The target is a HIT family protein from the TACK group: MICPFCKQDFSRELIHEGDYWRVTLHENQYYLGRCMIILKRHLEDPIQLSRVEVEELINLTIKYVKVLREMFNPNLFNYAMLGNIVRHVHLHIIPRYSSERTYNGLKFIDENWGKHYYPYPEFKIPEESFRKLRDEIKIYWNRVE

The starting design is a 74-residue minibinder: QESDDEVARRLLRDLKEIAKDGGGSAAKPLIYLLAKQVLRYAPGNEELKELAEEILEDFPDSDFYVIFDYDRFQ

Folding the sequences together gives this model.
Amino acid sequence: MICPFCKQDFSRELIHEGDYWRVTLHENQYYLGRCMIILKRHLEDPIQLSRVEVEELINLTIKYVKVLREMFNPNLFNYAMLGNIVRHVHLHIIPRYSSERTYNGLKFIDENWGKHYYPYPEFKIPEESFRKLRDEIKIYWNRVE
Amino acid sequence: QESDDEVARRLLRDLKEIAKDGGGSAAKPLIYLLAKQVLRYAPGNEELKELAEEILEDFPDSDFYVIFDYDRFQ
């Protein structure tokens, strides 16, 4: 079986390369700032995560949440560890917004506020805005803590 | 060779130690998520169920889609 995450070049989405995980900007930005934290090694079952992998995941999550609080001040965060489609351990960090945000001339409205984050529409922002968002998140990432 | 039950037990013990050391606001949802994963993958093991439930009792109102910073955003 061929794992999409093992083959994927994450250079376009990459915010931070950790020891065990990659912090990557999600291609769908319906929830402004949504990311995936993707385990580097191929592992399908999160119960097999080592202590150092768990500790790094927690630290990366704390840092990313702090970055998003500074940039966009989301109202809540949803955390999802899925794997029904891509059988490779990864965490979604899904910021939630009770009111509109504007970024790079684009409006972001969480119409699911008060409900489960799923389903959500396809919402790919222009490539220039995606790169700017990724790069600004990287700037904040290097300043926090 | 280590069985899935032995691996899951080690994860739960590591989660308990991490929980004692504290962490930021995001540590609790992750500990909750990982403990729930053990229940999903080892539903027939009463020891693992009890260990996972002990961790989950420290987060009795946890909604892994809602973080405890809720008051900050209200």
């Amino acid at each position: 079986m061929i794992c999409p995450f093992c083959k994927q070049d994450f250079s376009r989405e990459l915010i931070h390369e950790g020891d065990y995980w990659r912090v990557t900007l999600h291609e769908n930005q319906y929830y402004l700032g949504r990311c995936m934290i993707i385990l580097k090694r191929h592992l399908e079952d999160p119960i097999q995560l080592s202590r150092v992998e768990v500790e790094e995941l927690i630290n990366l999550t704390i840092k990313y949440v702090k970055v998003l609080r500074e940039m966009f001040n989301p109202n809540l965060f949803n955390y999802a560890m899925l794997g029904n489609i891509v059988r490779h351990v990864h965490l979604h960090i899904i910021p939630r917004y009770s009111s509109e945000r504007t970024y790079n001339g684009l409006k972001f409205i969480d119409e699911n506020w008060g409900k489960h984050y799923y389903p959500y529409p396809e919402f790919k922002i222009p490539e220039e805005s995606f790169r700017k968002l990724r790069d600004e998140i990287k700037i904040y990432w290097n300043r926090v803590e | 060779q280590e069985s899935d039950d032995e691996v899951a037990r080690r994860l739960l013990r590591d989660l308990k130690e991490i929980a004692k050391d504290g962490g930021g606001s995001a540590a609790k949802p992750l500990i909750y998520l990982l403990a729930k994963q053990v229940l999903r993958y080892a539903p027939g093991n009463e020891e693992l169920k009890e260990l996972a439930e002990e961790i989950l009792e420290d987060f009795p109102d946890s909604d892994f889609y809602v973080i405890f910073d809720y008051d900050r955003f209200q």

The site combines a helical stretch of the target, carrying hydrophobic Ile47, Val54, Leu57, Ile58 and Ile62 among charged residues, with strands bearing Tyr79 and Leu91. The binder lays its first two helices against this surface. Every structure and binding effect described here comes from computation, not measurement. Each mutant carries substitutions in the binder and is compared with the template, the best design so far.

## Mutant 1

What does phenylalanine in place of Tyr41 do?

Prediction: The substitution is expected to weaken binding and is not kept. Tyr41, in the second helix, rests against the target's Ile47, whereas the mutant cannot be placed reliably on the target. Only a hydroxyl is removed, which suggests that a polar tip is useful here.

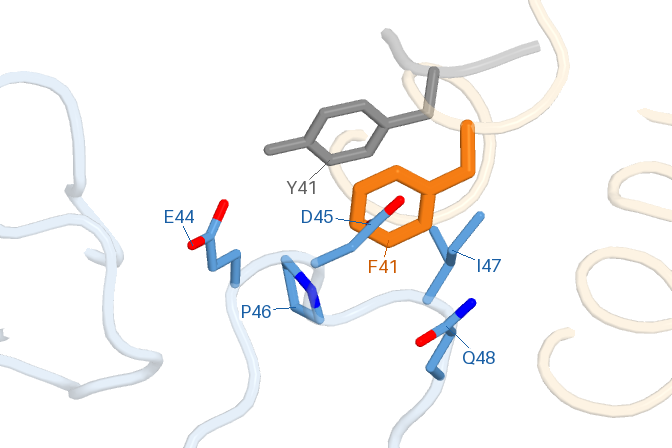
Phenylalanine (new, orange) in place of Tyr41 (old, gray), overlaid on the template's pose beside target residues Glu44 to Gln48 (blue). Each close-up shows one of several predicted models, with close polar atoms joined by dashes; the text counts only contacts that most of the models share.

## Mutant 2

How does valine in place of Ile18 fare?

Prediction: Modelled binding is greatly reduced, so the template stands. Ile18 reaches from the first helix to the target's Val54 and Glu55. Valine is one carbon smaller and may fill that space poorly, though the mutant's structure is too uncertain to confirm this.

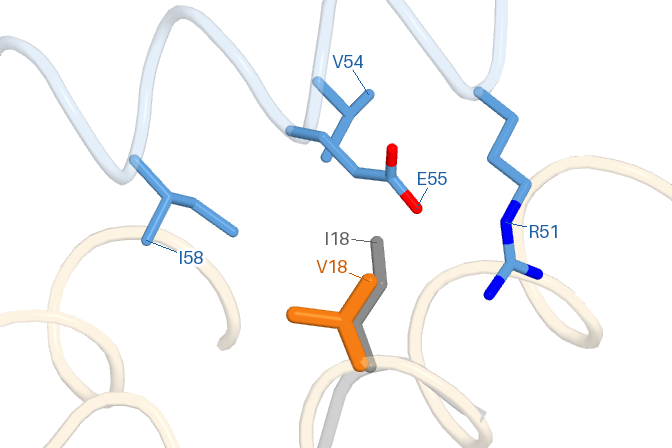
Valine in place of Ile18, with the target's Arg51, Val54, Glu55 and Ile58.

## Mutant 3

What happens with isoleucine in place of Leu11?

Prediction: The computed effect is strongly negative, and leucine stays. Leu11, in the first helix, lies against the target's Ile47; with its isomer, no dependable binding arrangement emerges. Isoleucine branches closer to the backbone, which may suit both the helix and this contact less well.

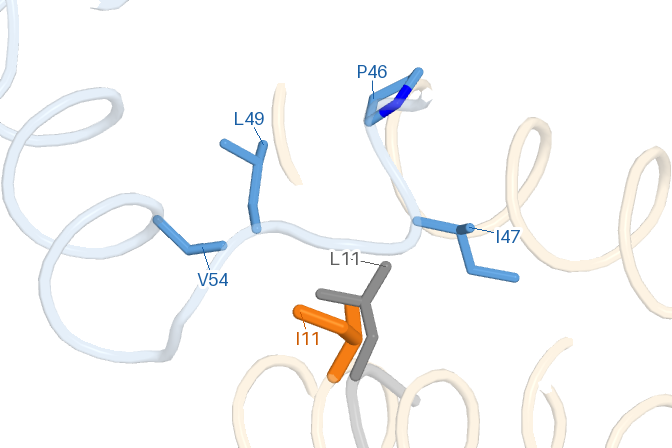
Isoleucine in place of Leu11, with the target's Pro46, Ile47, Leu49 and Val54.

## Mutant 4

What comes of arginine in place of Tyr41, with threonine in place of Ile67?

Prediction: The pair is predicted to strengthen binding, and this mutant becomes the template. Arg41 keeps tyrosine's contact with the target's Ile47 and adds a salt bridge to neighboring Asp45. In the binder's strand, Ile67 only grazes the target's Tyr79, whereas Thr67 forms backbone hydrogen bonds with Tyr79 and Met81 and meets Ala80 and Tyr117, much as strands pair in a sheet. Either substitution, or both, could account for the gain.

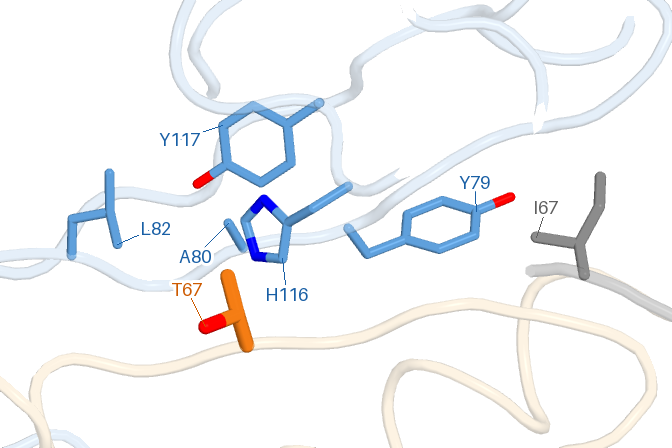
Threonine in place of Ile67, the old binder overlaid on the new pose, with the target's Tyr79, Ala80 and Tyr117.

## Mutant 5

What about tyrosine in place of both Asp14 and Leu33?

Prediction: Computed binding is sharply reduced, and neither is kept. Asp14, in the first helix, touches the target's Arg51, while Leu33, in the second, covers the target's Tyr79, Ala80 and Met81. The mutant has no trustworthy pose. Losing a negative charge near arginine and crowding the strand with a ring are both possible causes.

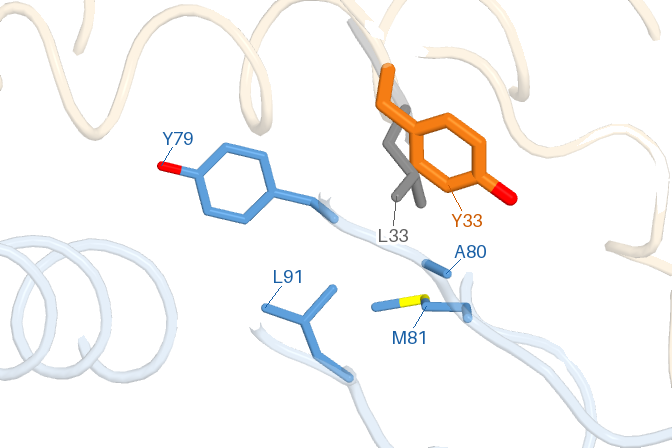
Tyrosine in place of Leu33, with the target's Tyr79, Ala80, Met81 and Leu91.

## Mutant 6

What does isoleucine in place of Asp71 do?

Prediction: Modelled binding is essentially unchanged, and the template stands. Asp71 sits in a loop with no lasting target contact. Isoleucine merely brushes the target's Asn84, probably burying too little surface to matter.

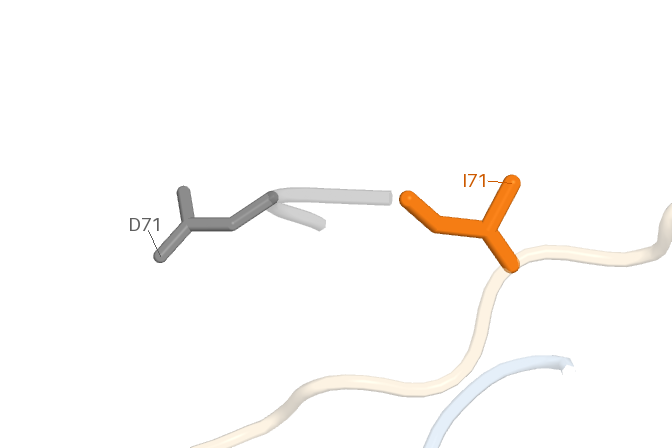
Isoleucine in place of Asp71, the old binder overlaid on the new pose, with no target residue close enough to draw.

## Mutant 7

How does leucine in place of Pro29 fare alongside glutamine in place of Arg72?

Prediction: Together they are expected to diminish binding, so both are dropped. Leu29, in the second helix, meets the target's Tyr79 as proline does. Gln72 loses arginine's faint loop contact with the target's Asn84, while binder Val38 gains contact with target Ile47. These small differences do not explain the decline.

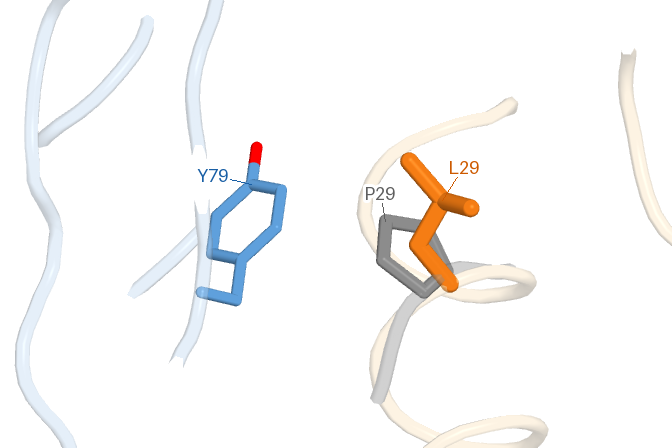
Leucine in place of Pro29, beside the target's Tyr79.

## Mutant 8

What follows from serine in place of Leu33 and arginine in place of Tyr65?

Prediction: The computed effect is negative, and the template stands. Small, polar Ser33 gives up leucine's contacts with the target's strand. Tyr65, in the binder's strand, touches the target's Asn78, His116 and Tyr117 and hydrogen-bonds to His116 and the Tyr79 backbone; Arg65 only skims the target's Leu76. Contacts elsewhere are both gained and lost, but the weakened grip along the strand seems the likeliest cause.

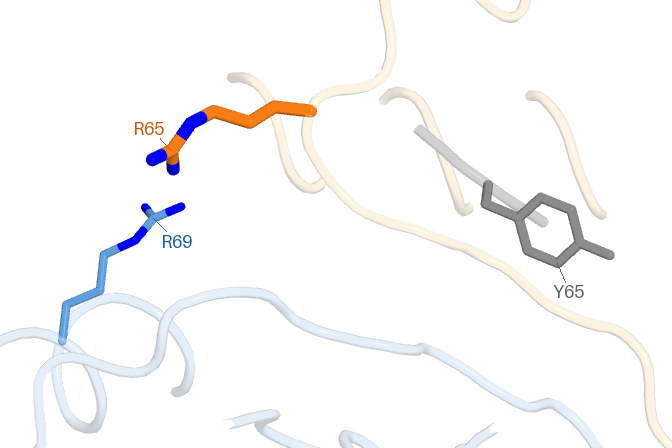
Arginine in place of Tyr65, the old binder overlaid on the new pose, near the target's Arg69.

## Mutant 9

What happens with aspartate in place of Gly24?

Prediction: Expected binding is about the same, and glycine stays. Neither residue engages the target steadily from this loop between the helices. Binder Leu33 and Tyr65 lose touch with target Tyr79 and Asn78, respectively, at no evident cost.

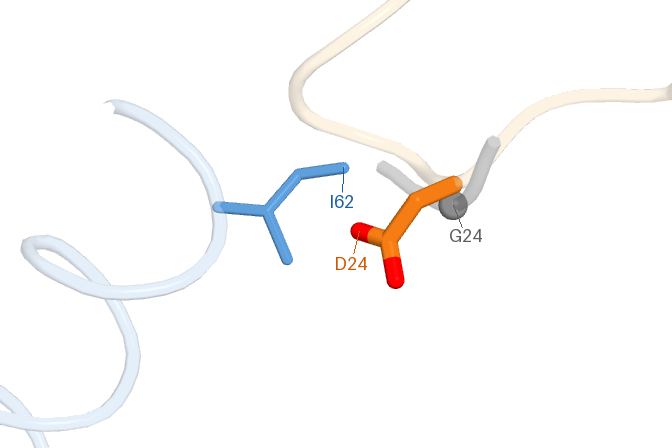
Aspartate in place of Gly24, near the target's Ile62.

## Mutant 10

What about serine in place of Asp14, with methionine in place of Ala27?

Prediction: The pair is predicted to weaken binding greatly and is discarded. Asp14 adjoins the target's Arg51, and Ala27, in the second helix, lightly touches the target's Ile58 and Ile62. The mutant's placement is uncertain, so lost charge and added bulk remain guesses. Both mutants lacking Asp14 fare badly, but neither isolates it.

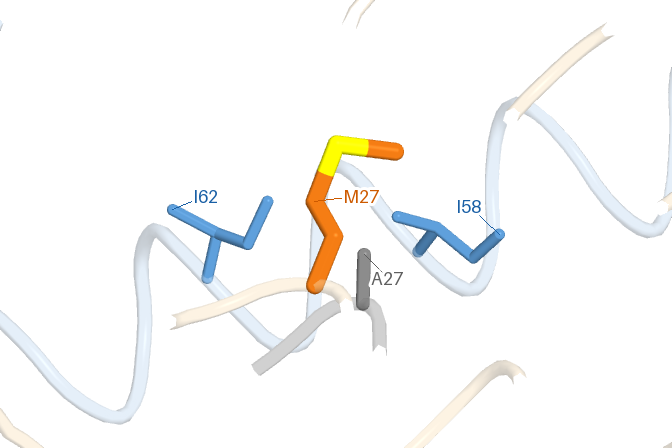
Methionine in place of Ala27, with the target's Ile58 and Ile62.

## Mutant 11

How does tyrosine in place of Gly22 fare?

Prediction: Modelled binding is improved, and Tyr22 joins the template. Glycine makes no persistent contact from this loop. Tyrosine lies against the target's Ile58, Asn59 and Ile62 and hydrogen-bonds to Asn59. A ring with a polar tip plausibly suits this patch of two hydrocarbon side chains and an amide.

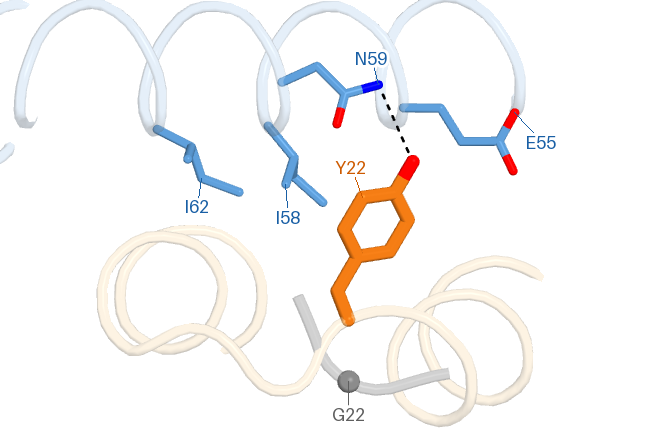
Tyrosine in place of Gly22, with the target's Glu55, Ile58, Asn59 and Ile62.

## Mutant 12

What comes of glutamine in place of Leu33 and leucine in place of Asp69?

Prediction: A large negative effect is predicted, and neither is retained. Gln33 loses leucine's contact with the target's Met81. In the loop after the binder's strand, Asp69 makes backbone hydrogen bonds with the target's Met81 and Asn84, whereas Leu69 leans on His116 and Tyr117 instead. Binder Leu30 and Leu34 also lose contacts, so the disturbance may spread through the interface.

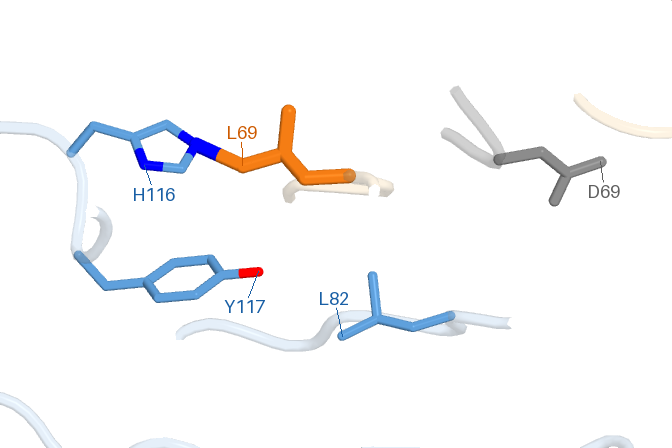
Leucine in place of Asp69, the old binder overlaid on the new pose, with the target's Leu82, His116 and Tyr117.

## Mutant 13

What does isoleucine in place of Leu30 do?

Prediction: This substitution is expected to boost binding and is carried forward. From the second helix, both isomers nestle among the target's Leu57, Ile58, Thr61 and Leu91, and binder Leu34 now also reaches target Leu49. Isoleucine's shape may seat the helix more snugly on this largely hydrophobic patch. The same exchange goes the other way at position 11, so the surroundings matter.

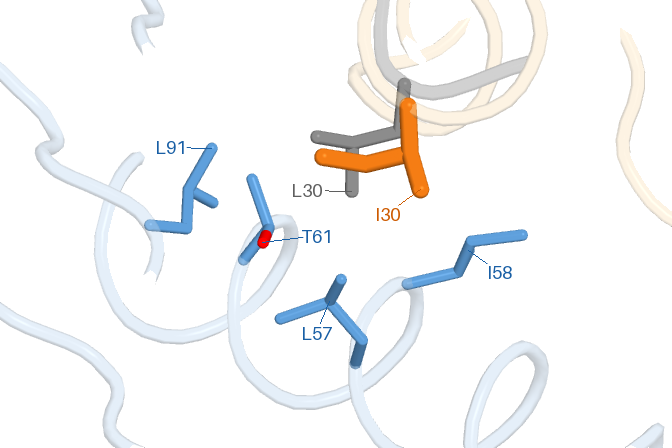
Isoleucine in place of Leu30, with the target's Leu57, Ile58, Thr61 and Leu91.

## Mutant 14

How does isoleucine in place of Asp71 fare on the present template?

Prediction: Computed binding is again practically unchanged, and aspartate stays. Isoleucine now makes fuller contact with the target's Asn84, where aspartate has no stable partner, but hydrocarbon against a polar amide probably earns little.

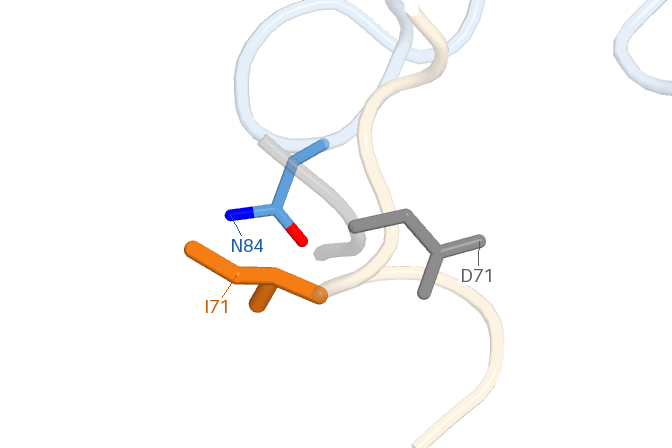
Isoleucine in place of Asp71, the old binder overlaid on the new pose, beside the target's Asn84.

## Mutant 15

What happens with arginine in place of Leu33?

Prediction: It is expected to diminish binding severely, so leucine remains. Leu33 rests on the target's Tyr79, while arginine scarcely reaches Tyr79 and Met81. The binder shifts, gaining some contacts but parting its Leu34 from target Leu49. Together with the tyrosine, serine and glutamine mutants, this lone substitution suggests that position 33 needs a medium-sized, nonpolar side chain.

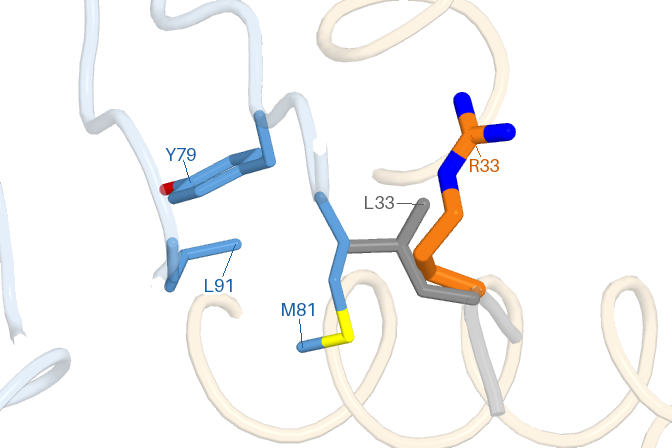
Arginine in place of Leu33, with the target's Tyr79, Met81 and Leu91.

## Mutant 16

What about lysine in place of Ala27?

Prediction: Modelled binding is reduced, and the template stands. Alanine grazes the target's Ile58 and Ile62, whereas lysine presses on Ile58. Binder Thr67 gains contacts, but binder Tyr22 no longer lies against target Asn59. A long side chain may crowd this corner, which would also fit the methionine mutant.

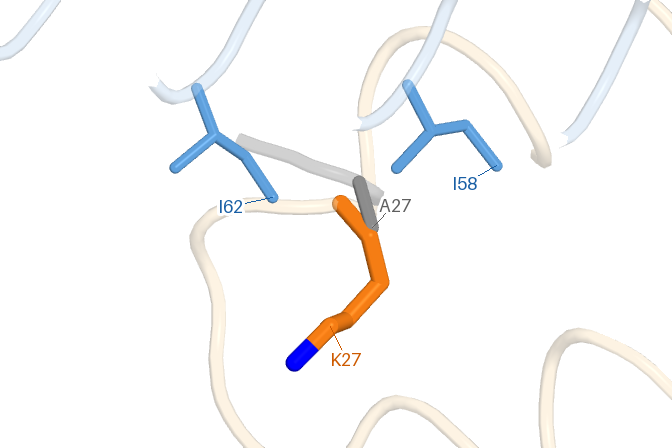
Lysine in place of Ala27, with the target's Ile58 and Ile62.

## Mutant 17

What follows from methionine in place of Tyr22?

Prediction: The computed effect is roughly neutral, and tyrosine stays. Methionine keeps contact with the target's Ile58 but loses Ile62 and Asn59, including the hydrogen bond. New salt bridges from binder Glu17 and Asp21 to target Arg51 may compensate.

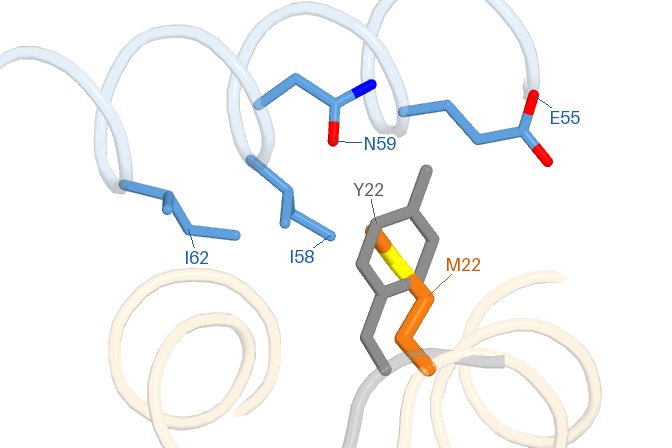
Methionine in place of Tyr22, with the target's Glu55, Ile58, Asn59 and Ile62.

## Mutant 18

What comes of tyrosine in place of Val7 and alanine in place of Val38?

Prediction: The modelled effect is positive, and both are kept. Tyr7, in the first helix, meets the target's Ile47 and Gln48 as valine does, and position 38, in the second, still only brushes Ile47. Binder Asp4 and Gln37 now reach Ile47 too, and Gln37 hydrogen-bonds to target Asp45. Redistributing bulk may let the helices close around Ile47, though neither substitution can be credited alone.

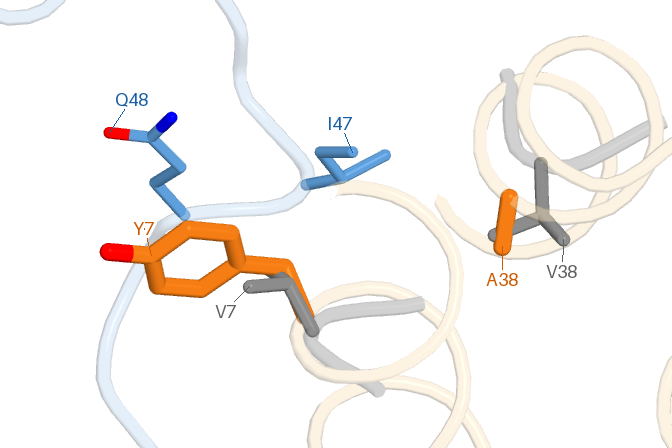
Tyrosine in place of Val7 and alanine in place of Val38, with the target's Ile47 and Gln48.

## The resulting design

Mutant 18 is the best overall: QESDDEYARRLLRDLKEIAKDYGGSAAKPIIYLLAKQALRRAPGNEELKELAEEILEDFPDSDFYVTFDYDRFQ

It differs from the start by Tyr7, Tyr22, Ile30, Ala38, Arg41 and Thr67. Its predicted binding is greatly improved, and its interface is modelled with confidence.

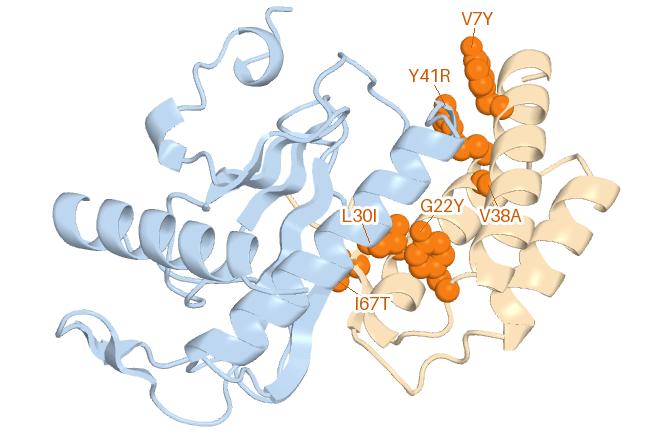
The final complex, with the target pale blue, the binder pale orange and the substituted side chains as orange spheres.

Along the target's helical face, the predictions favor closely fitted hydrophobic side chains: binder Leu11 on target Ile47, Ile18 and Leu34 on target Val54, and Ile30 among target Leu57, Ile58, Thr61 and Leu91. Around these, they favor residues that combine packing with polar chemistry. Binder Tyr7, Gln37 and Arg41 surround target Ile47, the latter two bonding to target Asp45, while tyrosine or methionine at position 22 covers target Ile58.

Along the target's strand, they favor backbone pairing of binder Tyr65 and Thr67 with target Tyr79 and Met81, continued by hydrogen bonds from binder Asp69 and Tyr70 to target Asn84.

The substitutions tried at loop positions 24 and 71 offer no predicted gain. The predictions argue against isoleucine at 11, valine at 18, phenylalanine at 41, long side chains at 27, and polar or bulky replacements for Leu33. Less firmly, because the evidence comes from paired substitutions, they favor leaving the binder's Asp14, Tyr65 and Asp69 alone.